A threonine on a strand near the target's N-terminus lies where both chains of the starting antibody meet, with an aspartate close by on the same strand and a helix rich in charged residues completing the site. The target is a DUF3006 domain-containing protein from Chitinophaga, possibly just one domain of it, and the binder is an antibody Fv. All structures and effects described here come from a computational model and remain unverified by experiment.

Target sequence: MEQFTLDFDLDGKGYIVVVTPQTMPDGTIYNARLEDLDIRFLPAEDGSLLPVSTTGADPRLLNAIATRILERVNAKNRGKDMGSIP

Starting Fv: VH: EVQLVESGGGVVQPGGSLRLSCAASGFLSRDNRVHWVRQAPGKGLEWVSVITSRGKKKYYADSVKGRFSISRDDSKNSLYLQMNSLRTEDTALYYCAKEALFRYGGVRYPLEVMDVWGQGTTVTVSS VL: QSVLTQPPSASGTPGQRVTISCSGSSSNIGSSDVNWYQQLPGTAPKLLIYSNNKRPSGVPDRFSGSKSGTSASLAISGLQSEDEADYYCAAMDNSMRWVFGGGTKLTVL

Folding the sequences together gives this model.
């Protein structure tokens, strides 16, 4: 259960997100921490991530985080060495 | 070839200031997280600061917070560490180091580990 | 004091296996990947192990890493004289800060 970070821009604002995976018997939950938000992402049956406990959060930000979590996780699952450190 | 070259070290009295430079080549510093790490004589490594991609966020060790400021100049592909109110315990060899990243789906992802280091620049703070 | 705890020294003879421990907390090693750096005398640190147990290209497979709970270990098998160096563990913490161990000076007897 190793945390990782996302570092991206949305509408000209920069975001740093610390993501902490939490492995459960029925799937992995992703806890995302921003400076003023804590967001939990649950796995859905279609392979997407569903944000919960998100009152007032911008839906575009939630989608950007969910997409990047999946891409980061898929890259890790596809290759054990990640290929980026020669 | 990916390289980092530090400069700007020197001898300064306590309370003085120095600005360190880190020239990057072989990669775009604006697309990467770049760190400063220091090593006092005969001692271990101590993390100092990081600037994130495009300079959106900056983070500092508690020992330097409020005294040091990290910055980036994209036009010169260079990083800087402004060091103010220097103390004798700031005496060290200062490295800049690039954080590793990988690409997936056209997006760059940091790996939270420093894969390329410069050779360092020496700062001596003494009366 | 360093945030991560390592033994200050280790030693072995050529061909032996040595291990270097690294102890942290739930806010660093317990939550993040552990990385290891090798520092040969008079040189800059070099990445040795990343993501707990992975080797960059060019690092021999006699170097291996592991992590359990809030502790990590670097193992060097088939010890060689050129392995004489300082070794540092490192991790990101929960606050976007990086923490290092105090370093272990490995002597090859």

Numbering runs sequentially along each chain, not by an antibody scheme. Binder residues are marked VH or VL, and unmarked residues belong to the target. Each mutant is compared with the parent, the best design so far, which stays in place unless a replacement is stated.

What happens with VL Ser32→Ala and VL Met92→Leu?

Result: The pair is predicted to be deleterious. In the parent, VL Ser32 in CDR-L1 hydrogen-bonds to Gln3, and VL Met92 in CDR-L3 rests against Gln3 and Thr5. The mutant cannot be placed reliably on the target. Alanine lacks the hydroxyl and leucine branches where methionine is flexible, so either could be responsible.

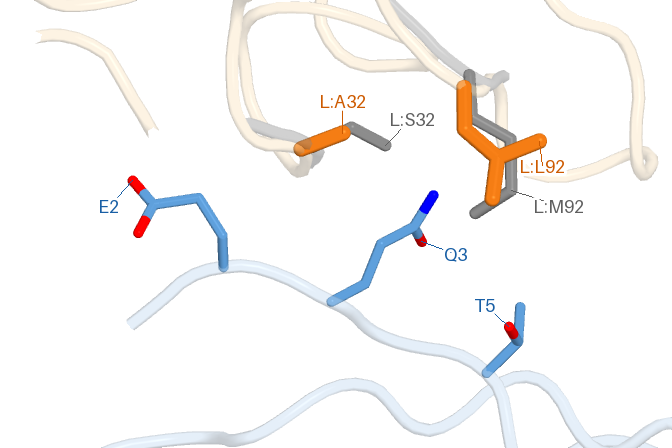
VL Ser32→Ala and VL Met92→Leu near Glu2, Gln3 and Thr5, with old side chains gray, new ones orange and target residues blue. These views use one predicted model apiece and draw its polar contacts as dashes; the text goes by what most predictions agree on, which may be fewer bonds.

How does the design respond to VH Tyr109→Val with VL Pro56→Ala?

Result: These swaps are predicted to diminish binding. VH Tyr109 in CDR-H3 lies across the helix residues Arg68, Glu71 and Arg72 and hydrogen-bonds to Glu71, while VL Pro56 in CDR-L2 touches Ile85. No dependable pose emerges, plausibly because both replacements offer less surface and valine has no hydroxyl.

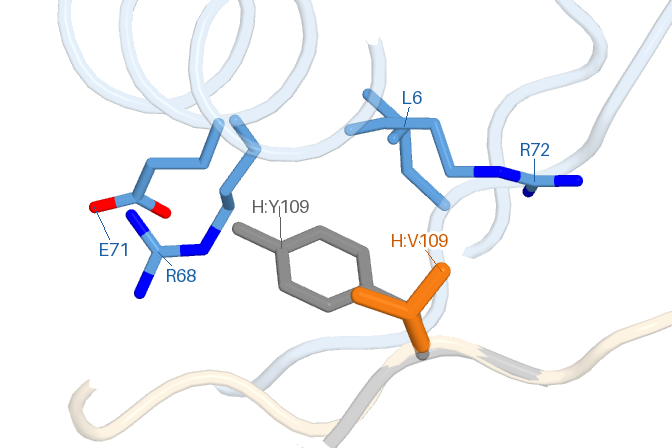
VH Tyr109→Val beside Leu6, Arg68, Glu71 and Arg72.

What about VL Asp33→Asn and VL Tyr50→Ile?

Result: This mutant is predicted to be deleterious. VL Asp33 in CDR-L1 sits against the like-charged Glu2, and the framework residue VL Tyr50 contacts Ile85. Neutralizing the aspartate should ease repulsion, but any relief may be outweighed by losing the ring. With the mutant's pose uncertain, the effects cannot be separated.

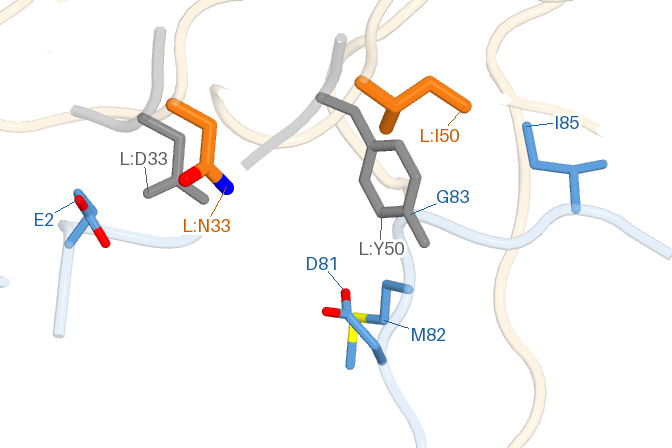
VL Asp33→Asn and VL Tyr50→Ile with Glu2, Asp81, Met82 and Ile85.

What follows from VH Thr52→Ser and VH Ser53→Val in CDR-H2?

Result: Together they are predicted to boost binding. VH Ser52 only grazes Asp7 and Ile16, whereas the threonine leaned on Ile16. VH Val53 keeps the backbone hydrogen bond to Asp7 and trades the serine's side-chain bond for packing. VL Asn94 also loses its bond to Gln3. A snugger fit against Asp7 may explain the gain, though neither swap is tested alone. This mutant becomes the parent.

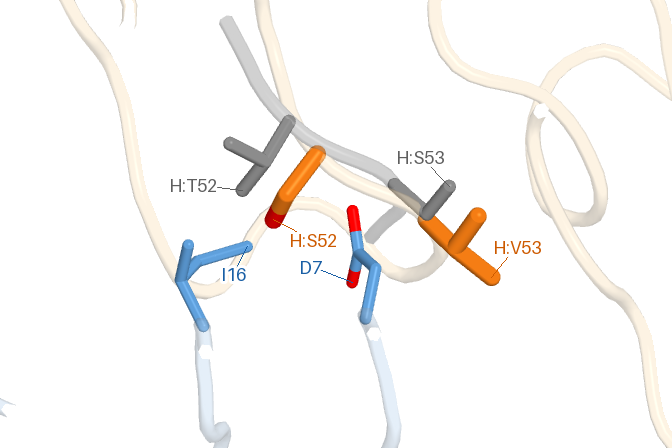
VH Thr52→Ser and VH Ser53→Val facing Asp7 and Ile16.

What is the effect of VH Lys57→Tyr with VH Ala100→Met?

Result: The combination is predicted to diminish binding. VH Lys57 in CDR-H2 lies on Ile16 and forms a salt bridge with Glu35, and VH Ala100 in CDR-H3 touches Met82 in this parent. The model finds no convincing arrangement for the mutant. Tyrosine cannot supply the charge, and methionine may crowd a small space.

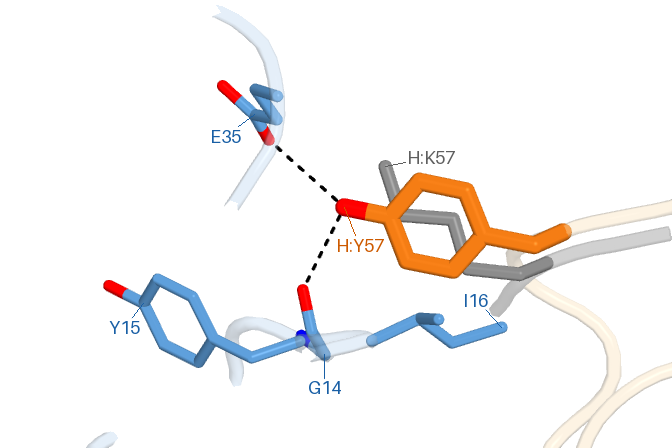
VH Lys57→Tyr near Gly14, Tyr15, Ile16 and Glu35.

How do VH Arg33→Asn and VL Tyr50→Thr fare?

Result: They are predicted to be strongly deleterious. VH Arg33 in CDR-H1 hydrogen-bonds to Thr5 and pairs with Asp7. VL Tyr50 now rests on Met82 and hydrogen-bonds to Asp81 and the backbone of Met82 and Gly83. The mutant's placement is unresolved, but both shorter side chains would probably fall short of these partners.

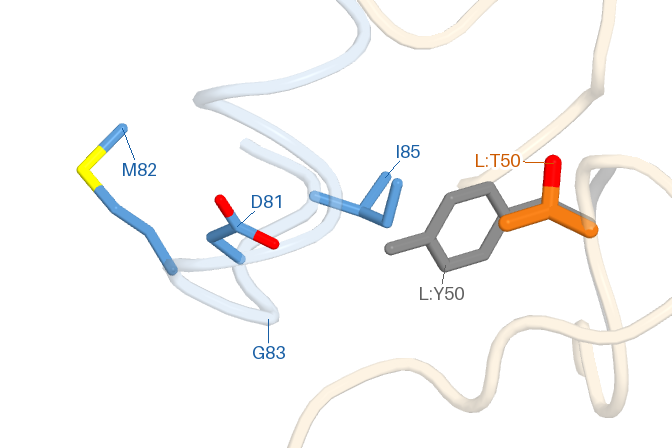
VL Tyr50→Thr beside Asp81, Met82, Gly83 and Ile85.

What do VH Pro110→Ala and VH Glu112→Leu do in CDR-H3?

Result: They are predicted to diminish binding sharply. VH Pro110 contacts Asp7, and its backbone bonds to Arg72. VH Glu112 packs against Phe4 and Thr5, hydrogen-bonds to the side chain and backbone of Thr5, and forms a salt bridge with Arg72. No trustworthy pose results. Leucine cannot make those polar contacts, and alanine may loosen the loop.

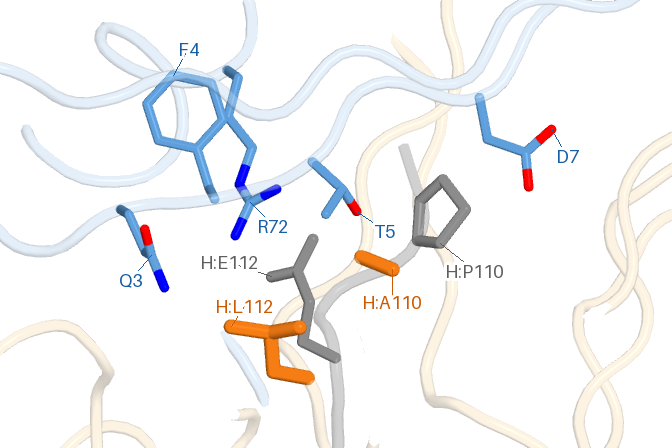
VH Pro110→Ala and VH Glu112→Leu, laid onto the parent's pose, with Phe4, Thr5, Asp7 and Arg72.

What does VH Phe102→Met do on its own?

Result: The swap is predicted to be neutral. At this CDR-H3 position, methionine meets Ala75 just as phenylalanine does, and VH Tyr109 gains contact with Leu6. The spot seems to accept a sizeable nonpolar side chain without needing a ring. The parent keeps phenylalanine.

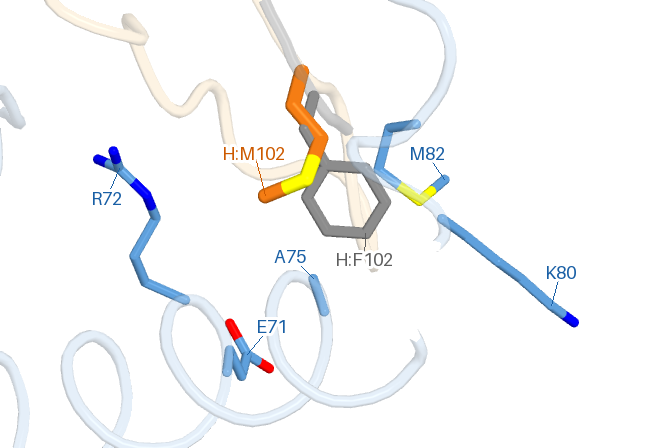
VH Phe102→Met near Glu71, Arg72, Ala75 and Met82.

What comes of pairing VH Val53→Pro with VL Met92→Leu?

Result: The pairing is predicted to be highly deleterious. In the parent, VH Val53 holds Asp7 through packing and a backbone hydrogen bond, and VL Met92 touches Thr5. The mutant yields no clear pose. Proline lacks a backbone NH and could distort CDR-H2, but the leucine, present in an earlier losing pair, may contribute too.

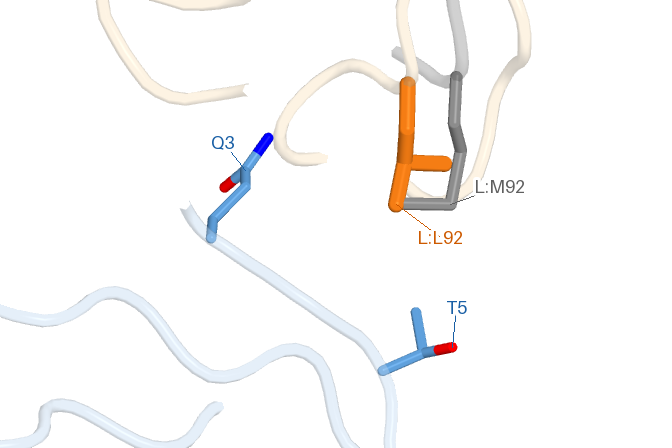
VL Met92→Leu next to Gln3 and Thr5.

What happens with VH Ser52→Arg and VH Leu101→Trp?

Result: This pair is predicted to diminish binding. VH Ser52 only brushes Asp7 and Ile16, and VH Leu101 in CDR-H3 has no consistent partner on the target. The mutant's position is uncertain and the old contacts explain little, although added bulk is a possible cause.

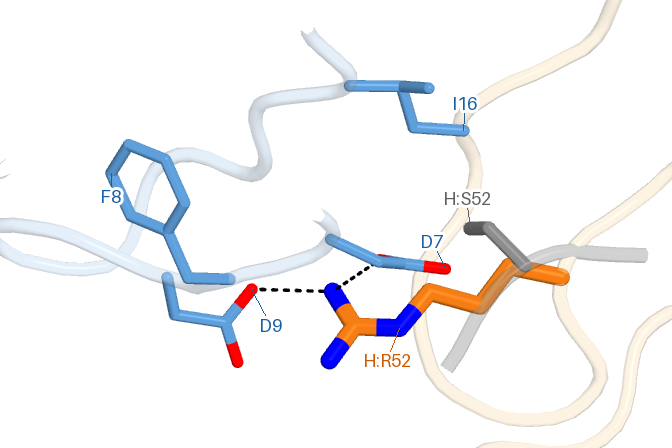
VH Ser52→Arg near Asp7, Phe8, Asp9 and Ile16.

How does VH Val107→Arg in CDR-H3 fare?

Result: It is predicted to be strongly beneficial. The valine simply rests on Arg68, while the arginine keeps that contact and reaches Glu71 to form a salt bridge. This apparently outweighs having a like charge beside Arg68. Elsewhere, VH Tyr109 gains Leu6, and VL Ser57 gains contact with Pro86 and a backbone hydrogen bond to Ile85. This mutant becomes the parent.

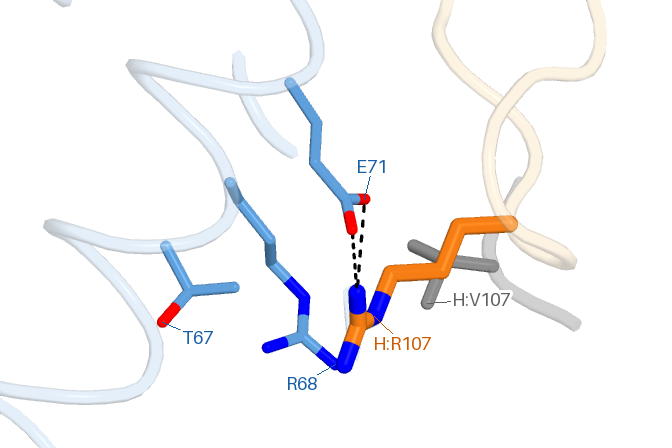
VH Val107→Arg beside Thr67, Arg68 and Glu71.

What about VH Val53→Gly with VH Tyr104→Asp?

Result: The swaps are predicted to diminish binding greatly. Glycine gives up the valine's packing and backbone bond, hardly reaching Asp7. In CDR-H3, the tyrosine covers Glu71 and Ala75, whereas aspartate touches Ala75 and Lys80 and pairs with Arg78. VH Lys56 also lets go of Gly12 and Gly14, and VH Tyr109 of Leu6. The new salt bridge seems too little to offset these losses.

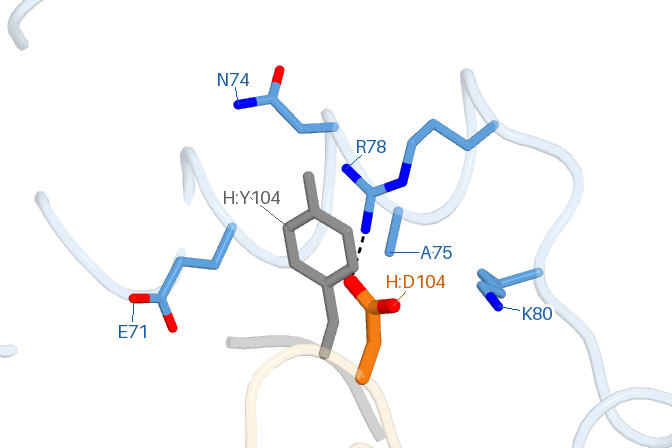
VH Tyr104→Asp with Glu71, Ala75, Arg78 and Lys80.

What follows from VH Tyr109→Trp and VH Glu112→Val?

Result: The mutant is predicted to be severely deleterious, and its pose is unreliable. Tryptophan may fit poorly in the tyrosine's place against Leu6, Arg68, Glu71 and Arg72. Valine cannot reproduce the glutamate's hydrogen bonds to Thr5 or its salt bridge with Arg72. Either change could account for the drop.

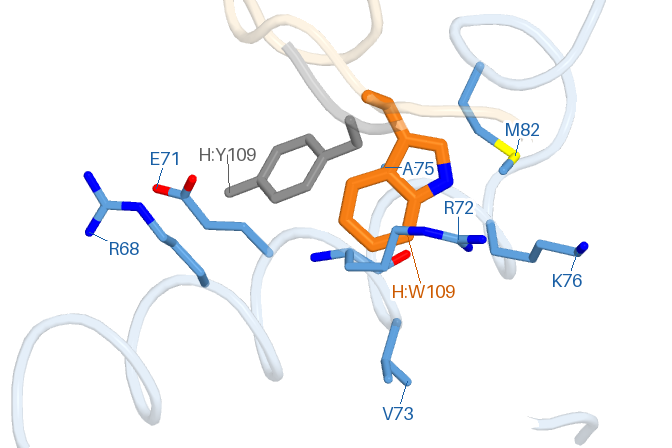
VH Tyr109→Trp, laid onto the parent's pose, near Arg68, Glu71 and Arg72.

How does the design respond to VH Arg33→Ile and VH Lys57→Val?

Result: Together they are predicted to diminish binding substantially. VH Ile33 touches Asp7 but loses the arginine's salt bridge there and its bond to Thr5. VH Val57 lies on Gly14, Tyr15 and Ile16 without the lysine's link to Glu35. Packing on Thr5 shifts from VH Glu112 to VH Pro110. Nonpolar contact appears a poor substitute for charge pairing here.

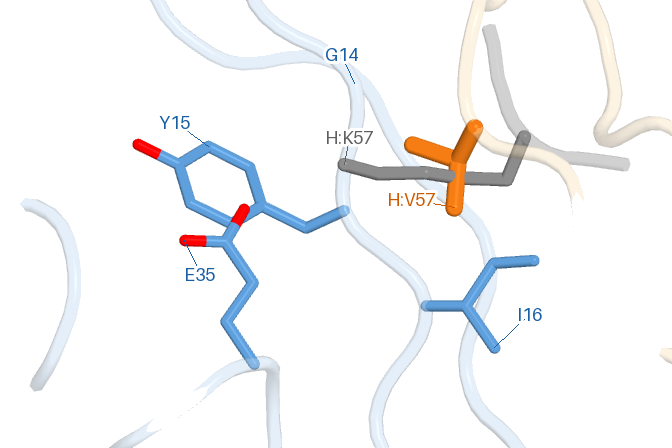
VH Lys57→Val beside Gly14, Tyr15, Ile16 and Glu35.

What is the effect of VH Tyr59→Leu with VH Glu112→Tyr?

Result: The effect is predicted to be strongly deleterious. In the parent, VH Tyr59 in CDR-H2 rests on Ile16 and VH Glu112 engages Phe4, Thr5 and Arg72. The model cannot settle on a pose for the mutant. A bulky, uncharged ring may suit Thr5 poorly, and leucine may cover Ile16 less well.

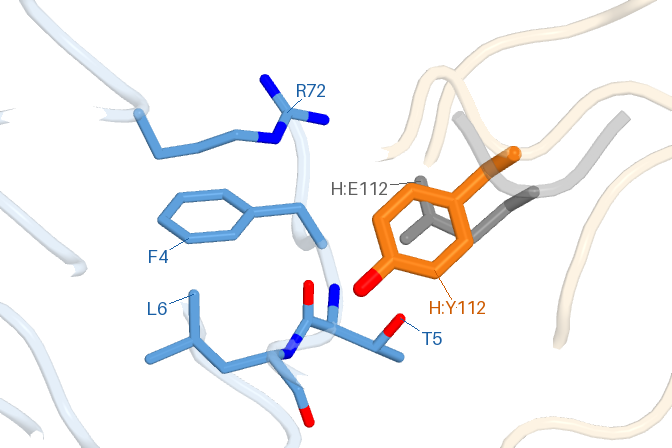
VH Glu112→Tyr, laid onto the parent's pose, with Phe4, Thr5, Leu6 and Arg72.

What comes of VH Ser52→Asp and VH Asp115→Asn?

Result: These swaps are predicted to diminish binding markedly. VH Ser52 sits close to Asp7 and Ile16, and VH Asp115 in CDR-H3 contacts Ile85. Aspartate could repel Asp7, though the earlier losing pair with arginine here suggests that size may also matter. Without a credible pose, the asparagine's share is unknown.

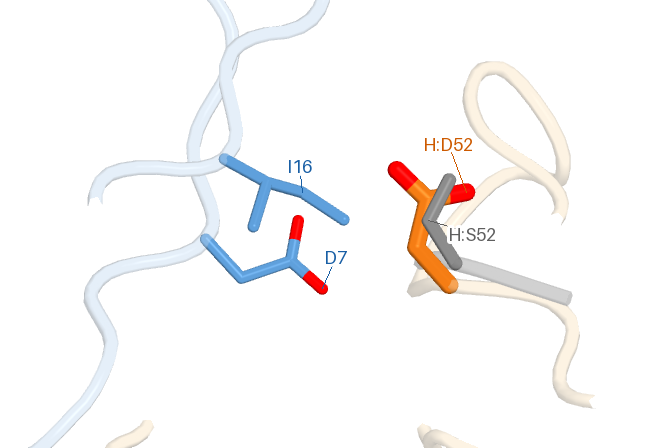
VH Ser52→Asp facing Asp7 and Ile16.

What does VH Arg33→Thr do on its own?

Result: This single swap is predicted to be highly deleterious, and it leaves no well-defined pose. Threonine is uncharged and probably too short to link Thr5 and Asp7 as arginine does. Because nothing else changes, the cost belongs to this position, consistent with the mutants carrying asparagine or isoleucine there.

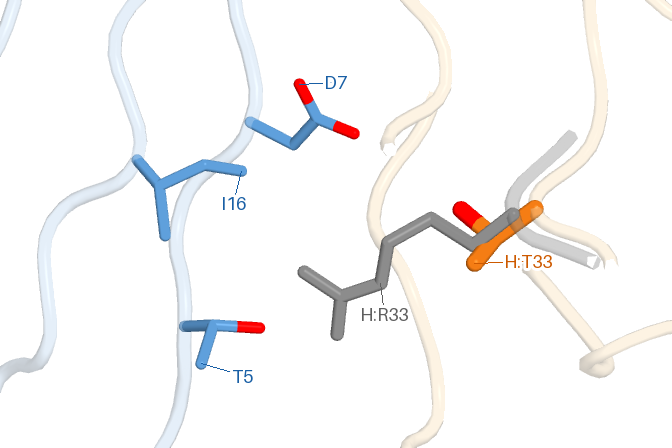
VH Arg33→Thr near Thr5, Asp7 and Ile16.

How do VH Leu101→Met and VH Glu112→Asp fare?

Result: The pair is predicted to be beneficial. VH Met101 grazes Ser84, where leucine had no regular contact. VH Asp112 keeps its packing and hydrogen bonds with Thr5 but no longer reaches Phe4 or Arg72. VH Phe102 gains Asp81 and VH Tyr104 bonds to Asn74, while VL Asp33 loses a salt bridge with Lys76 and VL Ser57 its bond to Ile85. Neither swap can take sole credit, but the Thr5 bonds seem to matter more than the Arg72 salt bridge. This mutant becomes the parent.

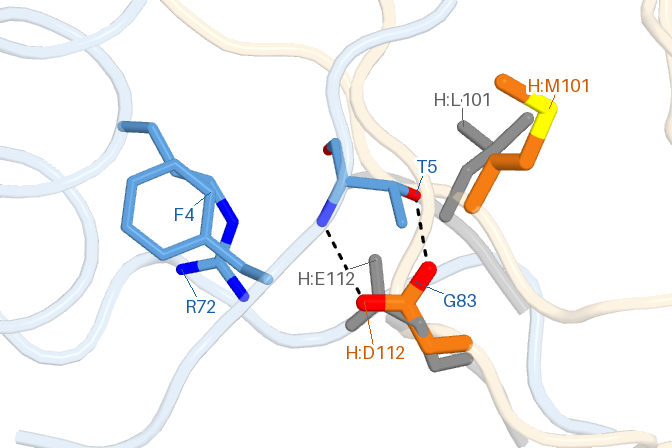
VH Leu101→Met and VH Glu112→Asp with Phe4, Thr5, Arg72 and Gly83.

That parent is the best design overall, with a confidently modelled interface and much better predicted binding than the start. It carries VH Thr52→Ser, Ser53→Val, Leu101→Met, Val107→Arg and Glu112→Asp, with VL unchanged.

Final Fv: VH: EVQLVESGGGVVQPGGSLRLSCAASGFLSRDNRVHWVRQAPGKGLEWVSVISVRGKKKYYADSVKGRFSISRDDSKNSLYLQMNSLRTEDTALYYCAKEAMFRYGGRRYPLDVMDVWGQGTTVTVSS VL: QSVLTQPPSASGTPGQRVTISCSGSSSNIGSSDVNWYQQLPGTAPKLLIYSNNKRPSGVPDRFSGSKSGTSASLAISGLQSEDEADYYCAAMDNSMRWVFGGGTKLTVL

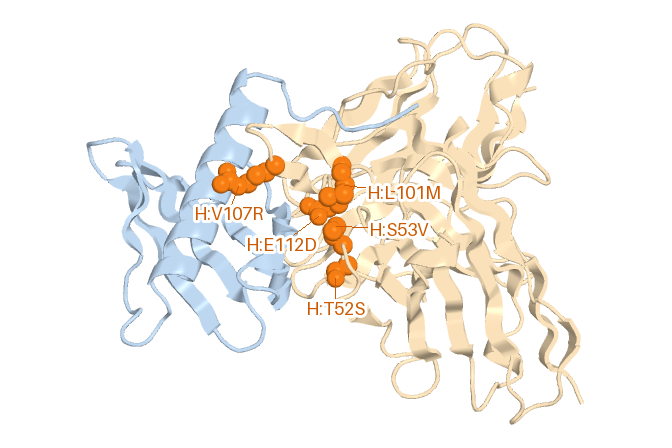
The final complex, with the target pale blue, the binder pale orange and side chains that differ from the start as orange spheres.

The predictions favor a binder that meets the target's Thr5 and Asp7 with polar partners: arginine at VH 33 and an acidic side chain at VH 112, where the best design has aspartate. Alongside, they favor a small residue at VH 52, valine at VH 53 with its backbone bond to Asp7, and lysine at VH 57 opposite Glu35. On the helix, arginine at VH 107 pairs with Glu71 and gives the clearest single gain. Tyrosines at VH 104 and VH 109 cover the nearby surface, and VH 102 accepts phenylalanine or methionine. VL Ser32, VL Met92 and VL Tyr50 are best kept against Gln3, Thr5 and the C-terminal tail, respectively.

The firmest thing to avoid is a short, uncharged replacement for VH Arg33. Less certainly, since these swaps all come in pairs, the predictions disfavor nonpolar or aromatic residues at VH 112, charged ones at VH 52, glycine or proline at VH 53, and losing the charge at VH 57 or the interface tyrosines.